A binder at this site must cover greasy helical side chains that lie among acidic ones, while also meeting an extended stretch of chain with exposed backbone. The target is the phage tail assembly chaperone protein (TAC) from the Terrabacteria group, possibly a single domain of it, and the binder is a nanobody. All structures and outcomes here come from computation, with no experimental test.

Target sequence: MINDIRPKTITINLDRERHLKFDLNAFAELEEIYGDFETAMNEMTKGSIKAVRAILWAGLVHEDDSLTIKQVGSMTDMSNISYVVETISKAISEAMPKVDEKNA

Starting nanobody: EVQLVESGGGLVQPGGSLRLSCTASGMVSGIFDFGWYRQAPGNQRELAATILVSGSTEYADSVKGRFTISRDKNTVYLQMNSLKPEDTAVYYCHLEKFSSSYLILTYWGQGTQVTVSS

Backbone model:
Amino acid sequence: MINDIRPKTITINLDRERHLKFDLNAFAELEEIYGDFETAMNEMTKGSIKAVRAILWAGLVHEDDSLTIKQVGSMTDMSNISYVVETISKAISEAMPKVDEKNA
Amino acid sequence: EVQLVESGGGLVQPGGSLRLSCTASGMVSGIFDFGWYRQAPGNQRELAATILVSGSTEYADSVKGRFTISRDKNTVYLQMNSLKPEDTAVYYCHLEKFSSSYLILTYWGQGTQVTVSS
């Protein structure tokens, strides 16, 4: 076990510069809302706006625990949603180990 | 379990074109990266082109302007124009997805040979 105190964050520019972190608390929030993480991700990949703002919120709350999902939603619109989705996906993918499939 | 079915490879003269396709079947949710890698003899497998969940595309510098990737739901296409002998490689369909086990699952196709030779 490595005792690494440097936070693993990804910068996202919204109403101001903010930092995404998908730690266990973020994943727990998504489990609470969607039942499981894959369901949350599937909804985002299908274009669900509700999912995008919930996932974005979960990644921001570590830095600002007063944020609501609705407030986070007001920081995004159709002009930046692709950027938001891409940045969220990057932050989540960097928080999770990768495993090659064993059969095709 | 996700399975990737590729088609479209073959032999073509320099300057020619090919269109690769890959269809993902099985449990197909949470895809965030879907595209193509290639491996020439004696080289490491390298990214050729991919499309991300946002709709953004990424290309190897060596193929920019000649290759175009597109996606229709669970199928990804690679249009390869102005082919050069250095594009000769096995092209592998590649898919990454999120999973409930908090892992990024990576899937590879069997590969399809593209040969560019005069």

Numbering runs sequentially along each chain, not by an antibody scheme. Each round mutates the nanobody's parent sequence, the best design up to that point.

## Round 1: Position 106

CDR3's Thr106 lies along the target's extended stretch. What does Thr106→Arg do?

Result: The modelled interface improves, and the mutation is carried forward. Like threonine, arginine makes backbone hydrogen bonds with target Val99 and Glu101 and packs on Asp100. It adds a salt bridge to Asp100 and packing on target Lys98. These gains probably outweigh the side-chain hydrogen bonds that binder Ser29 and Ser100 lose to target Glu38.

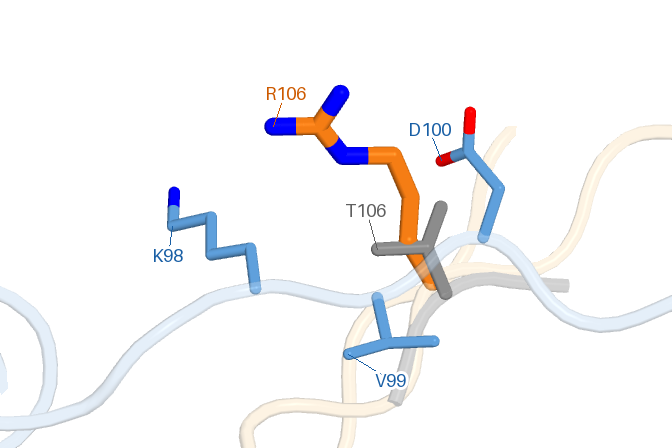
Thr106→Arg beside target Lys98, Val99 and Asp100, with the old side chain gray, the new one orange and target residues blue. Throughout, dashed lines are the polar contacts of just the one model drawn; the discussion ignores those that don't recur across predictions.

## Round 2: Positions 29, 30 and 103

What follows from Ser29→Leu and Gly30→Thr in CDR1, with Leu103→Tyr in CDR3?

Result: The modelled interface deteriorates sharply, and the parent sequence stays. In the parent, Ser29 and the Gly30 backbone hydrogen-bond to target Asn42, while Leu103 rests on target Pro97 and Val99. The variant cannot be placed reliably on the target, so there are no new contacts to show which mutation is responsible.

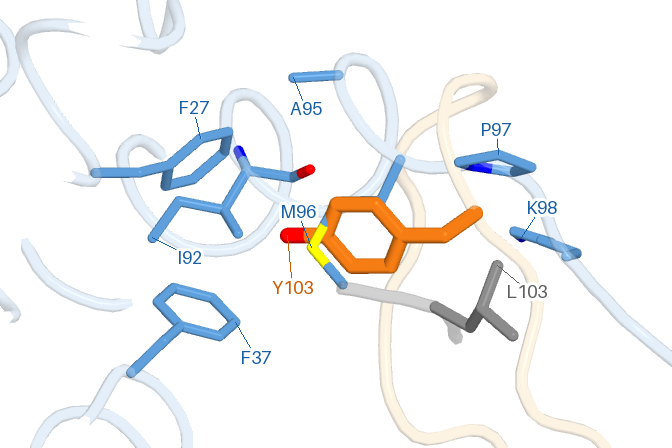
Leu103→Tyr, overlaid on the parent's pose, near target Met96, Pro97 and Lys98.

## Round 3: Position 98

CDR3's Phe98 faces the target's helices. How does Phe98→Arg fare?

Result: The mutation is dropped, because the modelled interface deteriorates. Phenylalanine packs on target Phe37, Met41, Ile92 and Met96. Of these, arginine keeps only Met41, instead forming a salt bridge with Glu38 and a hydrogen bond to Asn42. Binder Lys97, Ser29 and Gly30 lose their bonds to those same residues. Arginine thus seems to abandon a hydrophobic patch for partners that were already engaged.

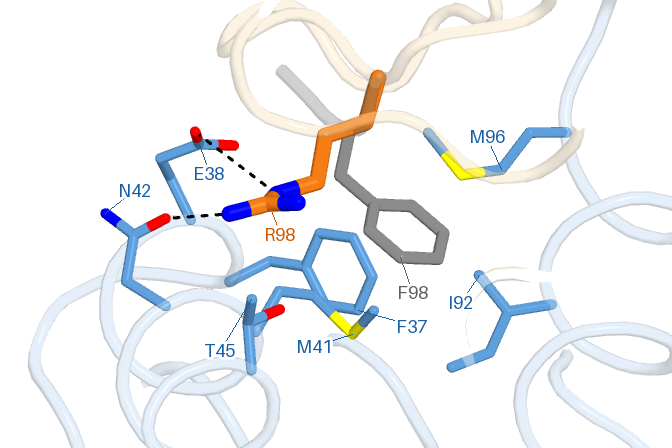
Phe98→Arg among target Phe37, Glu38, Met41, Asn42, Ile92 and Met96.

## Round 4: Positions 99 and 106

What happens when CDR3 takes Ser99→Asp and Arg106→Ile?

Result: The modelled interface deteriorates, so neither is kept. Ser99 only grazes target Phe37 and Glu38, and aspartate brings a negative charge close to that glutamate. Ile106 preserves the backbone bonds and the packing on target Lys98 but gives up the salt bridge to Asp100. Either the repulsion or the lost charge pair could account for the decline.

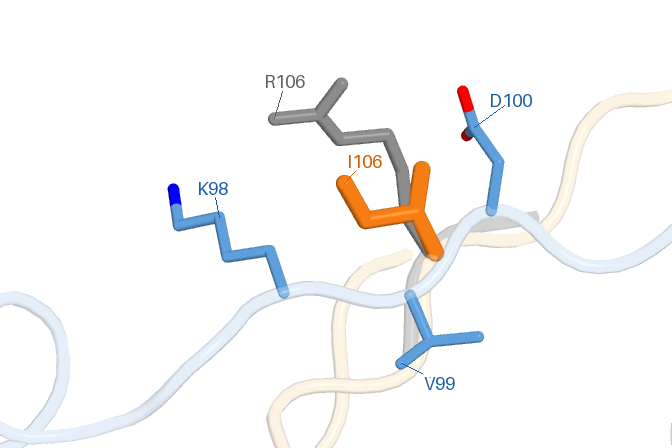
Arg106→Ile beside target Lys98, Val99 and Asp100.

## Round 5: Positions 98 and 100

How does CDR3 respond to Phe98→Leu with Ser100→Tyr?

Result: A large deterioration of the modelled interface leaves the parent sequence in place. Leucine touches target Phe37, Glu38 and Met96 but misses Met41 and Ile92, which binder Phe32 now contacts. Tyr100 lies against target Asp36, without Ser100's backbone hydrogen bond to Glu38. A smaller side chain may underfill the patch, though the tyrosine could share the cost.

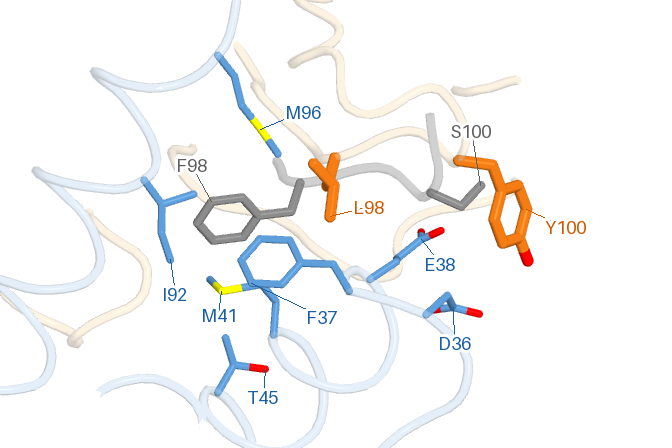
Phe98→Leu and Ser100→Tyr near target Asp36, Phe37, Glu38, Met41 and Ile92.

## Round 6: Positions 30 and 105

What comes of Gly30→Tyr in CDR1 and Leu105→Ala in CDR3?

Result: The modelled interface deteriorates, and both are discarded. Tyr30 packs on target Glu38, Met41 and Asn42, but glycine's backbone bond to Asn42 is gone. Binder Lys97 also loses its salt bridge to Glu38, and binder Phe98 leaves Met41, which suggests crowding by the new ring. Ala105 hardly reaches target Glu101, where leucine packs.

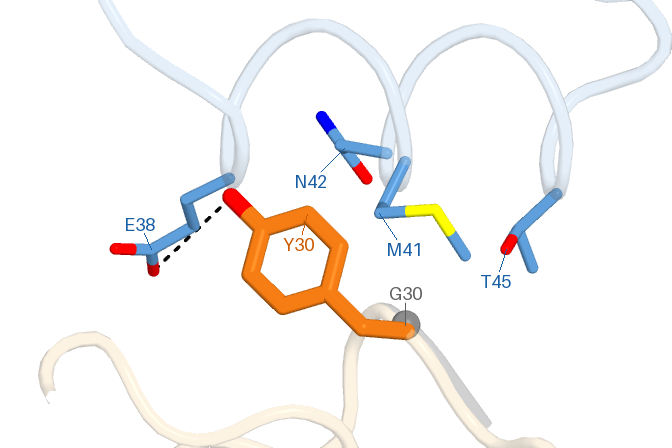
Gly30→Tyr beside target Glu38, Met41, Asn42 and Thr45.

## Round 7: Positions 98 and 100

What about Phe98→Tyr paired with Ser100→Arg in CDR3?

Result: The modelled interface is essentially unchanged, and the parent sequence stands. Tyrosine retains target Phe37, Met41 and Ile92, exchanging Met96 for Met44 and Thr45. Arg100 packs on target Glu38 but forms no salt bridge and loses serine's backbone bond. An aromatic ring at 98 appears to be tolerated, although opposing effects may cancel here.

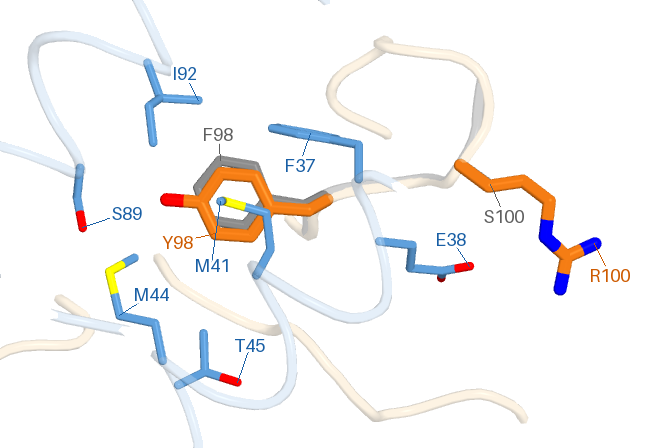
Phe98→Tyr and Ser100→Arg near target Phe37, Glu38, Met41, Met44 and Ile92.

## Round 8: Positions 97 and 98

What if CDR3 carries both Lys97→Asn and Phe98→Arg?

Result: The modelled interface deteriorates severely, and the pair is rejected. No trustworthy arrangement of the complex emerges. In the parent, Lys97 forms a salt bridge with target Glu38 and Phe98 covers the hydrophobic patch. Arg98 alone costs less in round 3, so replacing the lysine probably adds to the damage.

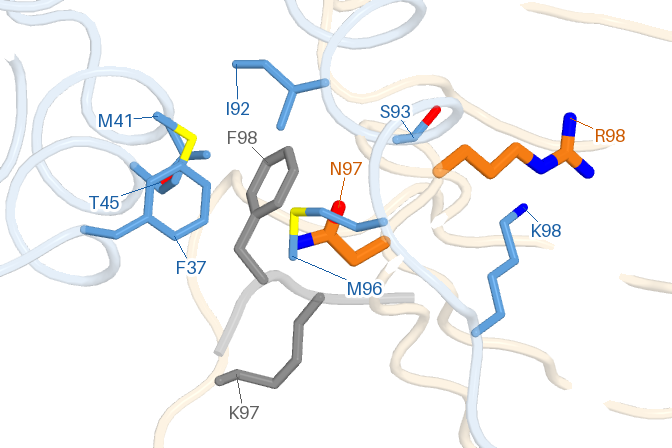
Lys97→Asn and Phe98→Arg, overlaid on the parent's pose, near target Phe37, Met41, Ile92 and Met96.

## Round 9: Positions 30, 54 and 102

What is the effect of Gly30→His in CDR1, Ser54→His in CDR2 and Tyr102→Met in CDR3?

Result: Together they make the modelled interface deteriorate, and none is retained. His30 hydrogen-bonds to target Glu38 and Asn42, while binder Lys97 and Ser29 lose their bonds to them. His54 keeps serine's contact with target Val85 but not Glu86. Met102 still packs on target Phe27 and Phe37, but lacks the hydroxyl that bonds to Glu31. Any of these losses could contribute.

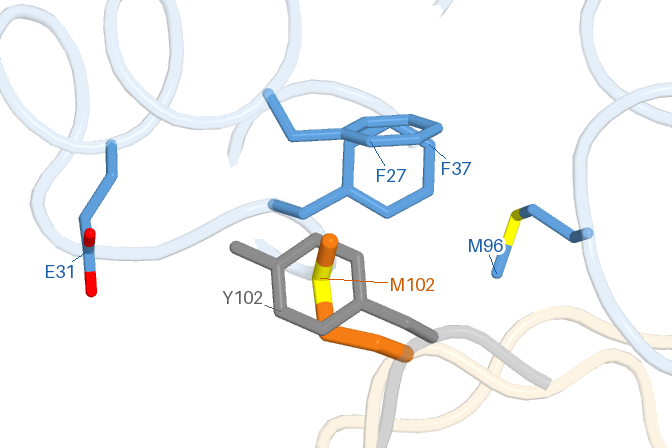
Tyr102→Met among target Phe27, Glu31, Phe37 and Met96.

## Round 10: Positions 32, 33 and 103

How do Phe32→Ala and Asp33→Glu in CDR1 work with Leu103→Arg in CDR3?

Result: The modelled interface improves, and all three enter the parent sequence. Ala32 gives up phenylalanine's contact with target Ser93, and position 33 has no lasting target contact in either form. Arg103 keeps leucine's packing on target Val99 but not Pro97. Elsewhere, binder Val53 gains target Val85 and binder Phe98 gains target Ser89, while binder Ser29 and Ser56 lose hydrogen bonds. The contacts offer no clear explanation for the gain.

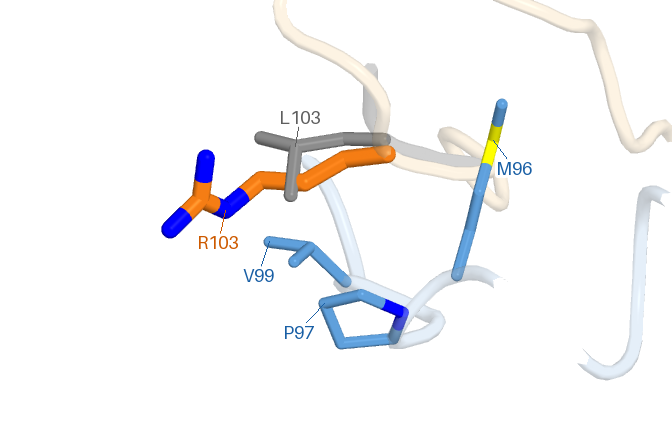
Leu103→Arg beside target Met96, Pro97 and Val99.

## Round 11: Positions 98 and 100

Where do Phe98→Gln and Ser100→Lys in CDR3 lead?

Result: The modelled interface deteriorates markedly, so the parent sequence is kept. Glutamine touches target Phe37 and Met41 but loses Ser89 and Ile92. Lysine merely packs on target Asp36, whereas serine hydrogen-bonds to both Asp36 and Glu38. A polar amide is probably a poor cover for the patch, and the lost serine bonds may matter too.

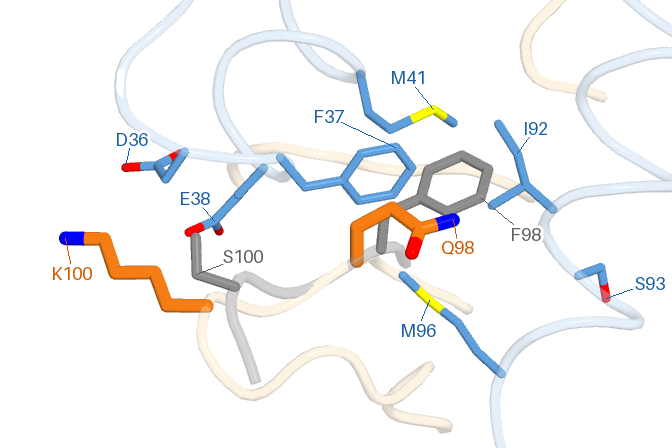
Phe98→Gln and Ser100→Lys near target Asp36, Phe37, Glu38, Met41 and Ile92.

## Round 12: Positions 31 and 98

What do Ile31→Val in CDR1 and Phe98→Trp in CDR3 bring?

Result: Both are carried forward, as the modelled interface improves. Tryptophan keeps phenylalanine's packing on target Phe37, Met41, Ser89 and Ile92, extends to Met44 and hydrogen-bonds to Ser93. Its broad ring and polar NH suit a greasy surface edged by serine. Position 31 only brushes target Thr45 either way, so tryptophan is the likelier cause, though it is not tested alone.

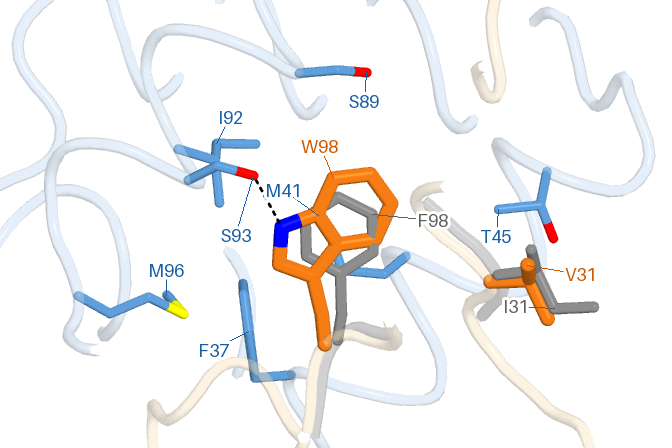
Phe98→Trp and Ile31→Val near target Phe37, Met41, Thr45, Ile92 and Ser93.

## Round 13: Positions 99 and 105

How does the design fare with Ser99→Gln and Leu105→Asn in CDR3?

Result: The modelled interface deteriorates, and the parent sequence remains. Gln99, like serine, scarcely meets target Phe37 and Glu38. Asn105 keeps leucine's contact with target Glu101 and adds a hydrogen bond, while binder Ser100 loses its bond to the backbone of target Glu38. The contacts explain little, but a new hydrogen bond evidently does not guarantee a gain.

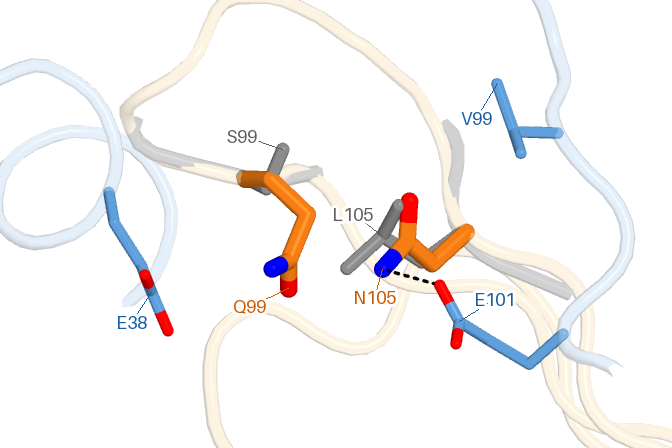
Leu105→Asn and Ser99→Gln near target Glu38, Val99 and Glu101.

## Round 14: Positions 31 and 102

What results from Val31→Ser in CDR1 with Tyr102→Phe in CDR3?

Result: The modelled interface deteriorates steeply, and neither mutation survives. Phe102 holds tyrosine's packing on target Phe27 and Phe37 and adds Met96, but cannot hydrogen-bond to Glu31. That bond also disappears in round 9, suggesting that the hydroxyl matters. Ser31, like valine, only skims target Thr45, yet may disturb CDR1, since binder Ser29 loses its bond to target Glu38.

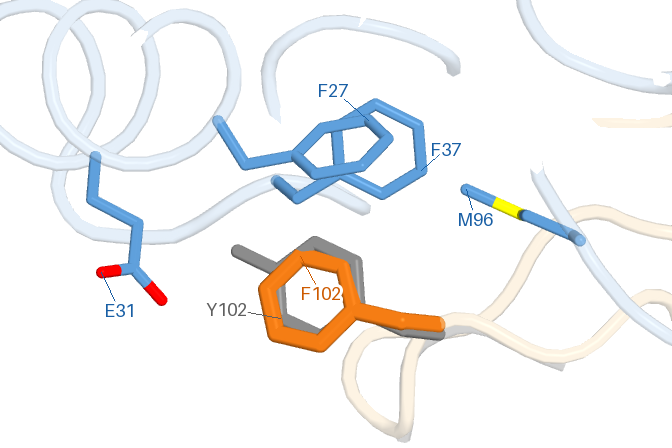
Tyr102→Phe among target Phe27, Glu31, Phe37 and Met96.

## Round 15: Positions 58 and 104

What happens with Glu58→Lys in CDR2 and Ile104→Val in CDR3?

Result: The modelled interface improves, and the pair joins the parent sequence. Valine matches isoleucine's packing on target Ser93, Met96 and Lys98 and its backbone bonds with Pro97 and Val99. Neither residue at 58 contacts the target persistently. The contacts leave the gain unexplained, though a more positive binder might suit this acidic site.

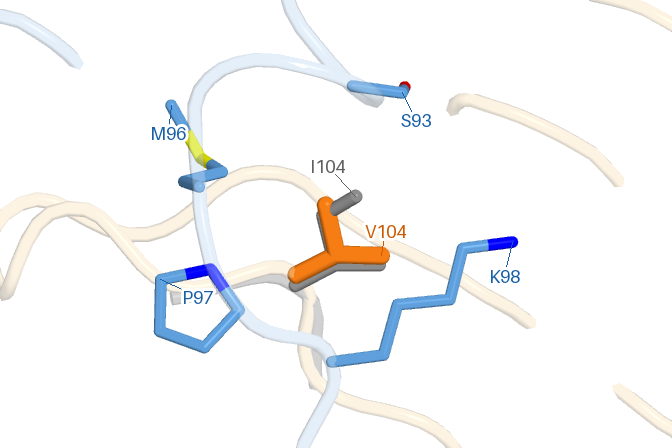
Ile104→Val beside target Ser93, Met96, Pro97 and Lys98.

## Round 16: Positions 28 and 34

What do Val28→Leu and Phe34→Met do in CDR1?

Result: The modelled interface holds about level, and the parent sequence is retained. Neither original residue has a stable target contact. Leu28 just grazes target Asn42 and Met34 makes no lasting contact, so both probably lie too far out to matter much.

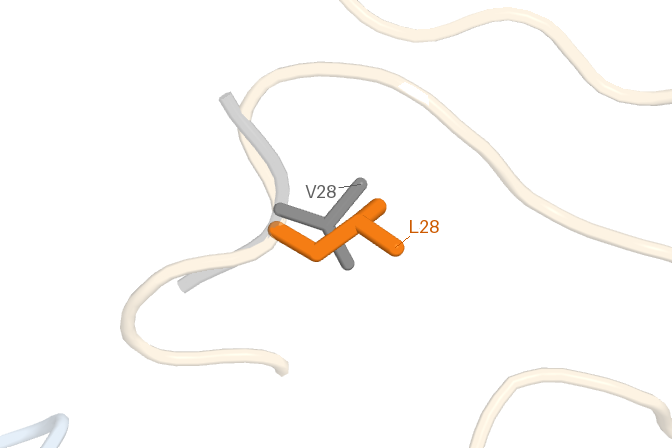
Val28→Leu, with no target residue near enough to be drawn.

## The best design

The design from round 15 is the best overall, with a confidently modelled interface that is much improved over the start. It carries Ile31→Val, Phe32→Ala, Asp33→Glu, Glu58→Lys, Phe98→Trp, Leu103→Arg, Ile104→Val and Thr106→Arg.

Its sequence: EVQLVESGGGLVQPGGSLRLSCTASGMVSGVAEFGWYRQAPGNQRELAATILVSGSTKYADSVKGRFTISRDKNTVYLQMNSLKPEDTAVYYCHLEKWSSSYRVLRYWGQGTQVTVSS

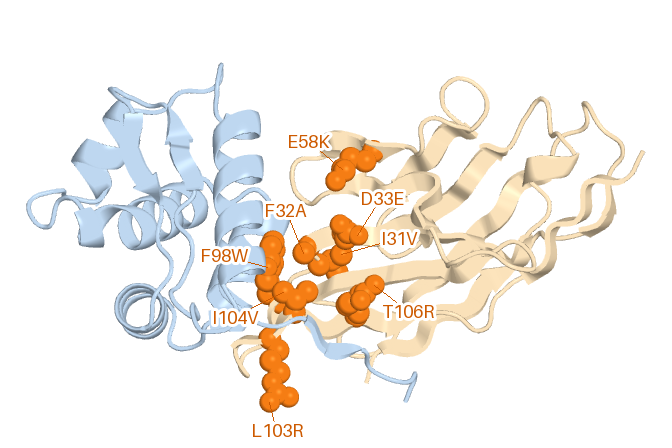
The whole final complex, with the target pale blue, the binder pale orange and side chains that differ from the start as orange spheres.

## What this target wants

The predictions favor an interface carried by CDR3. Binder position 98 suits a large aromatic, with tryptophan in the best design, against target Phe37, Met41, Met44 and Ile92. Position 102 suits tyrosine, its ring on target Phe27 and Phe37 and its hydroxyl on Glu31. Positions 104 and 106 pair backbones with the target's extended stretch, with a branched hydrophobic residue favored at 104 and arginine at 106 to reach target Asp100.

Around target Asp36, Glu38 and Asn42, the predictions favor keeping the binder's Lys97 and its small Ser29, Gly30 and Ser100. They argue against arginine at 98 and, less firmly because the mutations come in groups, against leucine or glutamine there, bulk at 30, an acid at 99, replacing Leu105 and removing the hydroxyl at 102.